A lysine on a helix, with a glutamate and an aspartate about a turn further along, marked the binding site on the target, a bacterial Stage 0 sporulation protein A homolog. The binder was an antibody Fv. All structures and binding outcomes described here were computed, not measured.

Target sequence: MKVLNFEDSVYKANAIRKVLNQCGVAKIELVSNVEDGLQMLKNAEDAGAPFDLIITDMHYPMKQGAVSDTEAGEKLVQLLQEQGKQTKVIVCSSRNMKLPGVYGCIWYSEISDWEEELCDLVREMEKNR

Starting design: VH: QVQLKESGPGLVAPSQSLSITCTVSGFSLKRQSMNWVRQPPGKGLEWLGMINPEGKTSYNSALKSRLSISKDNSKSQVFLKMNSLHTDDTARYYCARLYLPGMDYWGQGTTLTVSS VL: DIQMTQSPASLSASVGETVTITCRASGNANNLVAWYQQKQGKSPQLLVYYAGWLADGVPSRFSGSGSGTQYSLKINSLQPEDFGSYYCQHYPNGRVTFGGGTKLEIK

In silico complex, binder last:
């Protein structure tokens, strides 16, 4: 399983990586904006090694050097849906929220079981492969 | 090494049907949307329709009644059929890959002439 | 469907000049606008996507801009290889609309 994480917080990115490593996922790449992430998705597709899973925050820049956009994760999901892309998306947000059309939504909080929820979703995806 | 190549009949009589094949390599049709676009001589680009990774299609509403797009993922082929041809359908026909958010790869196109 | 009205239809310019081509959308296009170059006898090539993001390998003298209903392609310091036709495109919801095109000719 190959994962692309859209996240501009180093601490959150490291936390997500640790959880994924613990549930058997070793191929994890990080990107902090929509433009670079779309290029990484394209490059992986053209190299014959596409990403299986996207984990995204909601707030990060649309491009390198831009201010954070509070809707970047929503815009990413909408762009993927506009193309008919079938790559699974998990939202991992500090807001407890739902987003139509994604595989799952995880509330990233000290008081939630987000680590176990993330592993459960990944294990579910592995079973359905 | 993404490649797209159209092949078709070249010359067709009015009222007949068109069948064009786009053969792709370097990517999977299970993962990418494919588009058909035509260009009459000396004129602009006209979108005909699209097929997504799941096989769902969308068509130009003015042409929808005459168009059919399908694919064979195992053969890496996308098919365009157009019925009830008339001379206004004379054009160069392209297939193109739609990758976020644009058509990043195009075939060389194949010319269709509709003439009696 | 959103219609794209591209202008001008034809443009003459000299090498070294700067030109701007515009597309007006009939409604909010949400930056889902691309620009293509087509040289005589060749297939279209993607220049710009998401209103202002350059495709790989496109020279920095090309730039896209706009939001809402107004979008532009600017070509700074025209080179001989830049003459040809240019098209804008709107592409949301699996439905594509092209602008009418702009033929850029040498003066």
């Amino acid at each position: 399983m190959k994962v692309l994480n859209f996240e501009d917080s180093v601490y959150k990115a490291n936390a997500i990586r640790k959880v994924l490593n613990q549930c058997g996922v070793a191929k994890i790449e990080l990107v902090s904006n929509v433009e670079d992430g779309l290029q990484m998705l394209k490059n992986a597709e053209d190299a014959g090694a596409p990403f299986d899973l996207i984990i995204t925050d909601m707030h990060y820049p649309m491009k390198q050097g831009a201010v954070s956009d509070t809707e970047a994760g929503e815009k990413l999901v909408q762009l993927l849906q506009e193309q008919g892309k079938q790559t699974k998306v998990i939202v991992c947000s500090s807001r407890n929220m739902k987003l139509p059309g994604v595989y799952g939504c995880i509330w990233y909080s000290e008081i939630s079981d987000w680590e176990e929820e993330l592993c459960d979703l990944v294990r579910e995806m592995e079973k359905n492969r | 090494q993404v490649q797209l190549k159209e092949s078709g009949p070249g010359l067709v009589a009015p009222s007949q049907s068109l069948s064009i094949t786009c053969t792709v390599s370097g990517f999977s049709l299970k993962r990418q949307s494919m588009n058909w676009v035509r260009q009459p001589p000396g004129k602009g680009l006209e979108w005909l329709g699209m097929i997504n990774p799941e096989g769902k299609t969308s068509y130009n509403s003015a042409l929808k009644s005459r168009l059919s797009i399908s694919k064979d993922n195992s053969k890496s082929q996308v098919f365009l059929k157009m019925n009830s041809l008339h001379t206004d359908d004379t054009a160069r026909y392209y297939c193109a890959r739609l990758y976020l958010p644009g058509m990043d790869y195009w075939g060389q196109g194949t010319t269709l002439t509709v003439s009696s | 469907d959103i219609q794209m009205t591209q202008s001008p239809a034809s443009l003459s310019a000299s090498v070294g000049e700067t030109v701007t081509i515009t597309c007006r959308a009939s409604g909010n296009a949400n930056n889902l606008v691309a620009w293509y170059q087509q040289k005589q006898g060749k297939s279209p090539q993607l220049l710009v996507y998401y209103a202002g993001w350059l495709a790989d390998g496109v020279p920095s003298r090309f730039s896209g801009s706009g939001s809402g209903t107004q979008y532009s392609l600017k070509i700074n310091s025209l080179q001989p290889e830049d003459f040809g036709s240019y098209y804008c495109q709107h592409y949301p919801n699996g439905r594509v609309t092209f602008g009418g095109g702009t033929k850029l000719e040498i003066k």

Numbering is sequential along each chain, and residues without a heavy-chain or light-chain label belong to the target.

The first candidate was heavy-chain R31->H + L100->Y. The CDR-H1 arginine had formed a salt bridge with E45, touched P50 and hydrogen-bonded to the F51 backbone, while the CDR-H3 leucine lay against L38 and Q83. The candidate scored below the starting design. Tyrosine reached further, to L41, L80 and K85, but histidine kept only a backbone hydrogen bond to K85. Losing the arginine's contacts probably outweighed the gain.

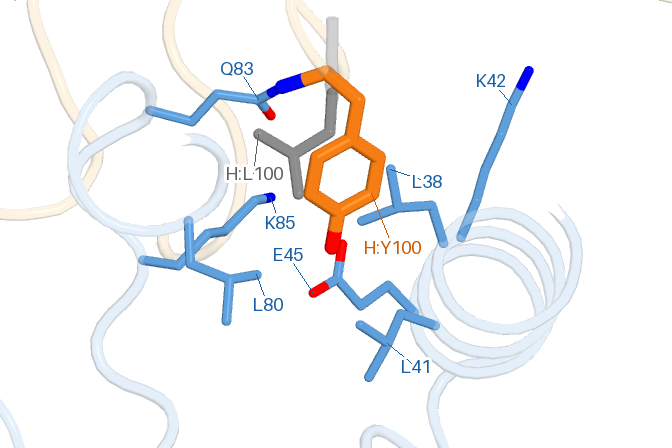
Heavy-chain L100->Y near L38, L41, Q83 and K85, with the old side chain gray, the new one orange and target residues blue. In every panel, a dashed line is a polar contact in that particular model; the discussion ignores those that don't recur across predictions.

In heavy-chain L98->G + D104->N, the CDR-H3 leucine had only grazed Q83, and the aspartate had paired with K42. Predicted affinity decreased sharply, and no reliable pose emerged. Neutral asparagine cannot form that salt bridge, though glycine may also have loosened the loop.

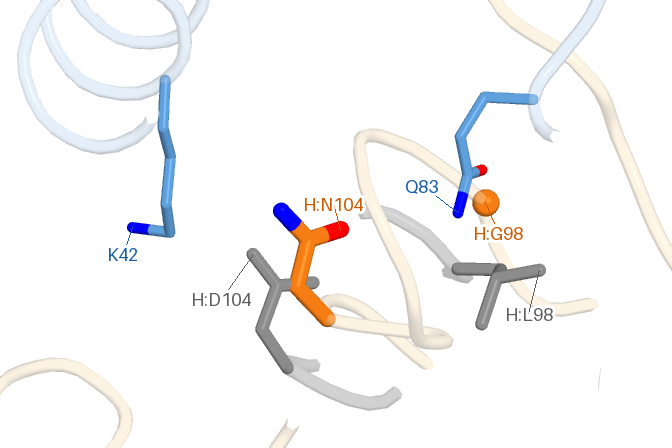
Heavy-chain L98->G + D104->N with K42 and Q83.

Heavy-chain G26->T + light-chain Y50->N changed a CDR-H1 glycine skirting E45 and D46 and a CDR-L2 tyrosine resting on M62 and L79. The pair was expected to hurt. Threonine remained peripheral and asparagine only brushed L79, suggesting that a small polar group covered this greasy patch poorly.

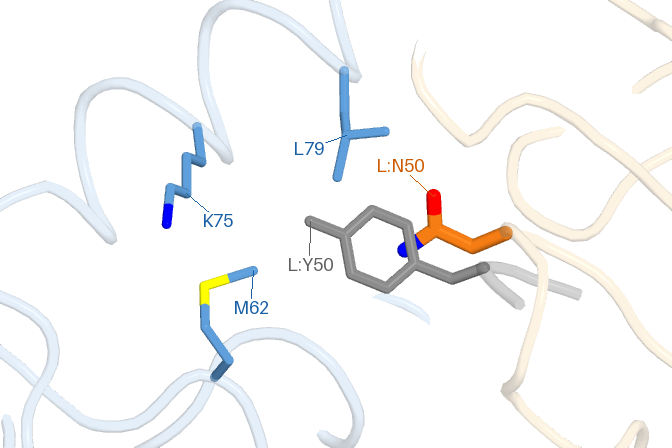
Light-chain Y50->N with M62, K75 and L79.

Heavy-chain R31->N + light-chain N93->D replaced the partner of E45 and a CDR-L3 residue whose backbone bonded to E82. This scored far below the running best. The salt bridge vanished, and the aspartate kept the backbone bond but brought negative charge close to E82. Both changes were plausibly unfavorable electrostatically.

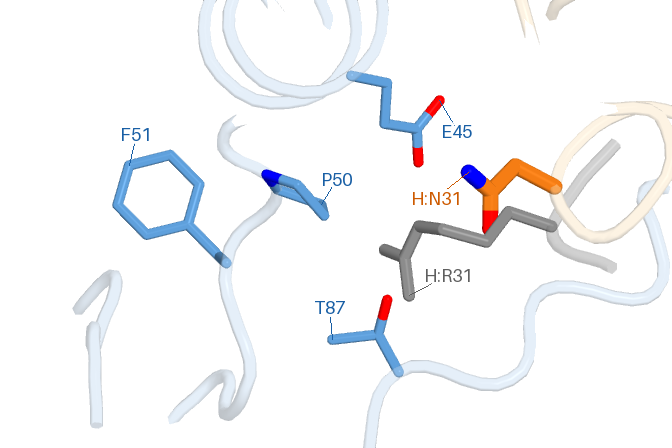
Heavy-chain R31->N with E45, P50, F51 and T87.

Light-chain Y50->H + Y91->F altered the tyrosine on M62 and L79 and a CDR-L3 tyrosine at the edge of E82. Predicted affinity decreased. Phenylalanine settled against E82, while histidine held L79 but lost M62, perhaps because its ring was smaller and more polar.

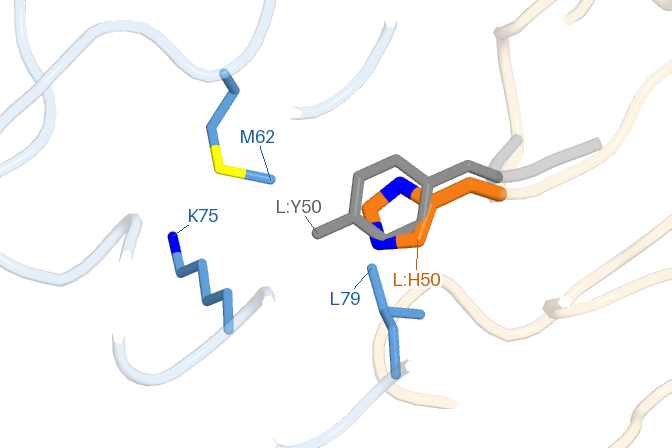
Light-chain Y50->H with M62, K75 and L79.

Next came heavy-chain R31->H + light-chain Y50->L, at the residues engaging E45 and the M62/L79 patch. The combination was expected to hurt badly. The complex could not be modelled with confidence, possibly because two separate anchors had been weakened together.

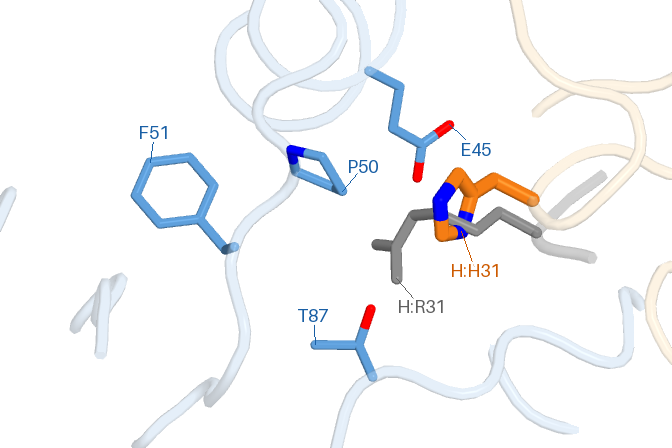
Heavy-chain R31->H with E45, P50, F51 and T87.

Light-chain Y50->L + Y91->N again replaced the tyrosines on M62 and L79 and beside E82. It scored far below the running best and gave no dependable pose. Both candidates with this leucine had fared very poorly, hinting that hydrophobicity alone could not replace the ring, although the substitution was never tested singly.

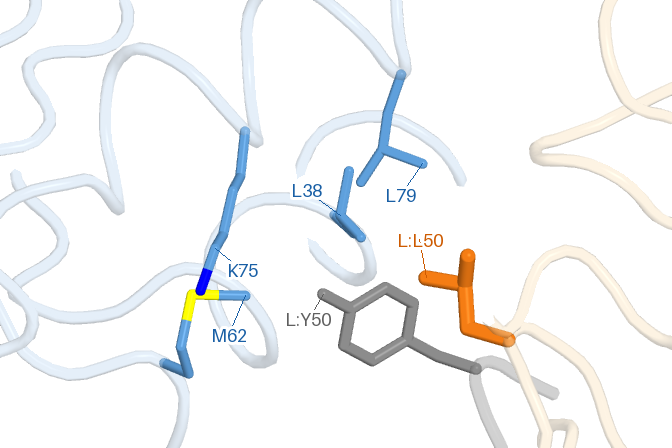
Light-chain Y50->L with L38, M62, K75 and L79.

Heavy-chain E54->L + light-chain W53->K exchanged a CDR-H2 glutamate touching Q86 and a CDR-L2 tryptophan spread over V34, E35, L38 and M62. Predicted affinity decreased, and the pose shifted. Leucine met G84, and lysine touched E35 and paired with D36, but light-chain Y50 left M62 and L79. The new salt bridge apparently did not repay the lost nonpolar packing.

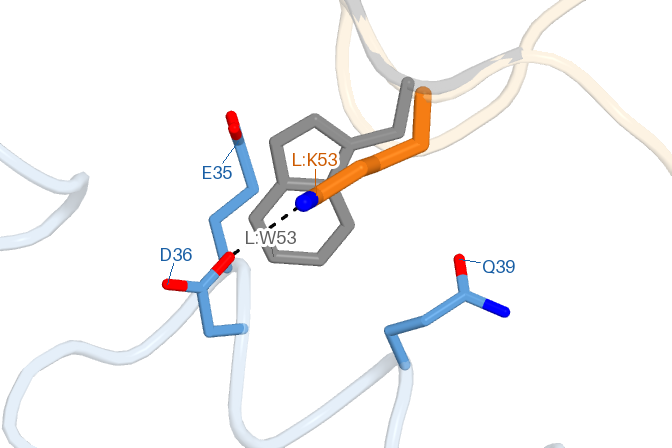
Light-chain W53->K with E35, D36 and Q39, the old binder laid onto the new pose.

In heavy-chain R97->K + light-chain G94->Y, the CDR-H3 arginine had bridged to D46 near the like-charged K42, and the CDR-L3 glycine had scarcely reached E82. The result scored below the running best. Lysine retained the bridge, and tyrosine found no stable partner. Contacts with E45, Q83 and G84 weakened elsewhere, but the cause was unclear.

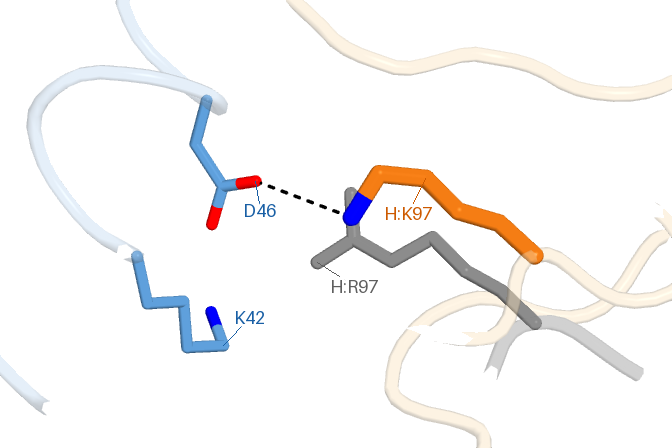
Heavy-chain R97->K with K42 and D46.

Heavy-chain Q32->W + light-chain W53->F replaced a CDR-H1 glutamine hydrogen-bonded to E45 and the tryptophan over V34, E35, L38 and M62. Predicted affinity increased, making this the running best. The new tryptophan packed against E45. Phenylalanine kept the old contacts and added K63, while the backbones of light-chain G52 and L54 bonded to K63 and E35. The smaller ring may have let CDR-L2 sit closer, though either substitution could have driven the gain.

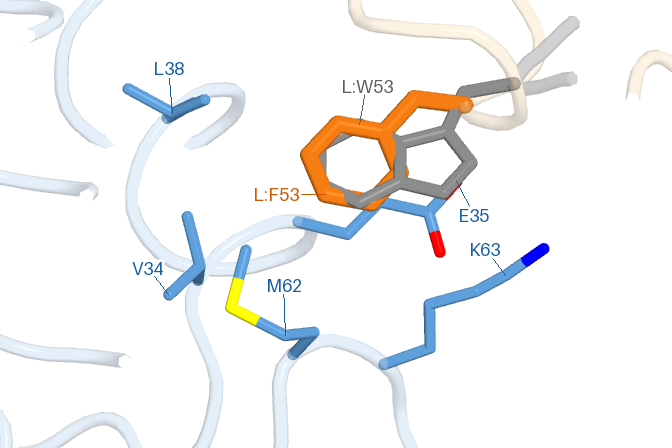
Light-chain W53->F with V34, E35, L38, M62 and K63.

On that background came heavy-chain S33->A + Y99->I. The CDR-H1 serine had hydrogen-bonded to the Q83 backbone. The CDR-H3 tyrosine had bonded to the backbones of L38 and K42 and leaned on both residues and Q83. The candidate scored far below the running best. Alanine hardly reached Q83, isoleucine touched only K42, and heavy-chain D104 lost its salt bridge. Removing both hydroxyls and the ring likely undid this network.

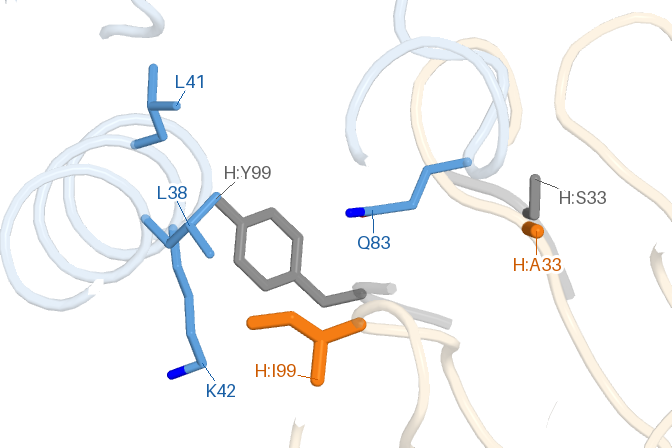
Heavy-chain S33->A + Y99->I with L38, L41, K42 and Q83.

Heavy-chain L100->Y + light-chain D56->G changed the leucine, now lying on L79, E82 and Q83, and a CDR-L2 aspartate in marginal contact with Q39. The pair was expected to help and was carried forward. Tyrosine kept that packing and added a bond from its backbone to Q83, the glycine backbone bonded to Q39, and heavy-chain W32 gained a hydrogen bond to E45. These bonds may explain the gain, and they suggested that the same tyrosine had not been the first candidate's main liability.

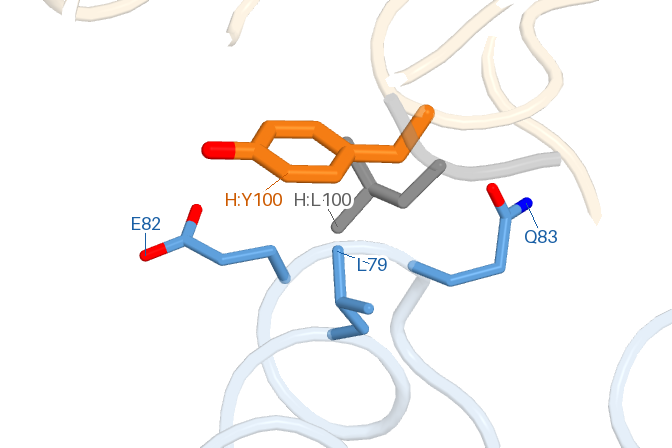
Heavy-chain L100->Y with L79, E82 and Q83.

Heavy-chain P53->Q + L98->F altered CDR-H2 and CDR-H3 residues that by then had no consistent target contact. This scored above the running best and replaced it. Glutamine hydrogen-bonded to the Q83 backbone, the phenylalanine backbone also bonded to Q83, and heavy-chain W32 extended onto K42 and K85. A firmer hold around this helix end was the likely benefit.

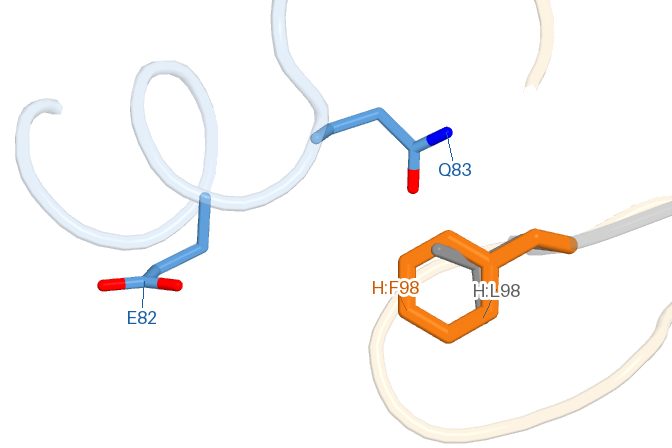
Heavy-chain L98->F with E82 and Q83.

Heavy-chain D104->S + Y105->K replaced the CDR-H3 aspartate paired with K42 and a tyrosine just reaching D46. Predicted affinity decreased steeply, leaving no trustworthy pose. As with asparagine earlier, the charge complementing K42 was gone, and the added lysine may have repelled K42 as well.

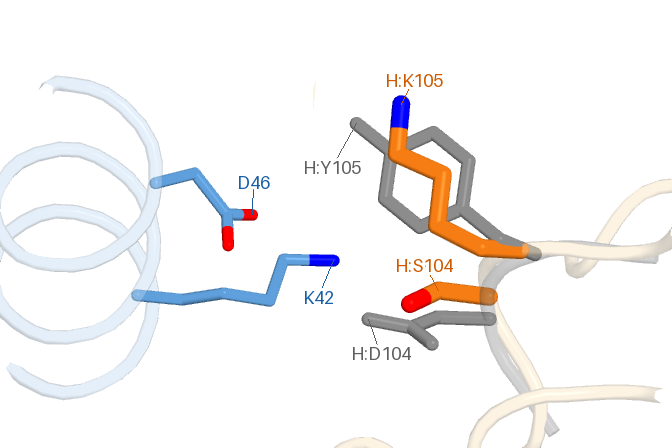
Heavy-chain D104->S + Y105->K with K42 and D46, the variant laid onto the earlier design's pose.

The best design overall carried heavy-chain Q32->W + P53->Q + L98->F + L100->Y and light-chain W53->F + D56->G. It scored far above the start, with a confidently predicted interface.

Final design: VH: QVQLKESGPGLVAPSQSLSITCTVSGFSLKRWSMNWVRQPPGKGLEWLGMINQEGKTSYNSALKSRLSISKDNSKSQVFLKMNSLHTDDTARYYCARFYYPGMDYWGQGTTLTVSS VL: DIQMTQSPASLSASVGETVTITCRASGNANNLVAWYQQKQGKSPQLLVYYAGFLAGGVPSRFSGSGSGTQYSLKINSLQPEDFGSYYCQHYPNGRVTFGGGTKLEIK

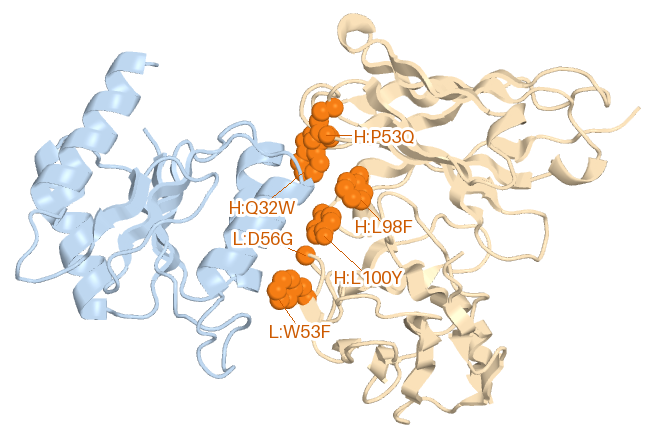
The whole final complex, with the target pale blue, the binder pale orange and side chains that differ from the start as orange spheres.

Substitutions always came in pairs, so individual preferences remained inferences. The predictions favored complementary charges along the lysine's helix: heavy-chain D104 for K42, heavy-chain R31 for E45 and heavy-chain R97 for D46. They favored aromatic rings around these, with heavy-chain W32 and Y99 against K42, light-chain F53 over V34, L38 and M62, and light-chain Y50 and heavy-chain Y100 on L79. Q83 suited hydrogen bonds from heavy-chain Q53 and the CDR-H3 backbone, while E35, Q39 and K63 suited the CDR-L2 backbone. They disfavored neutralizing the salt bridges, placing an acid beside E82, and trading the rings at light-chain Y50, light-chain F53 or heavy-chain Y99 for polar or aliphatic side chains.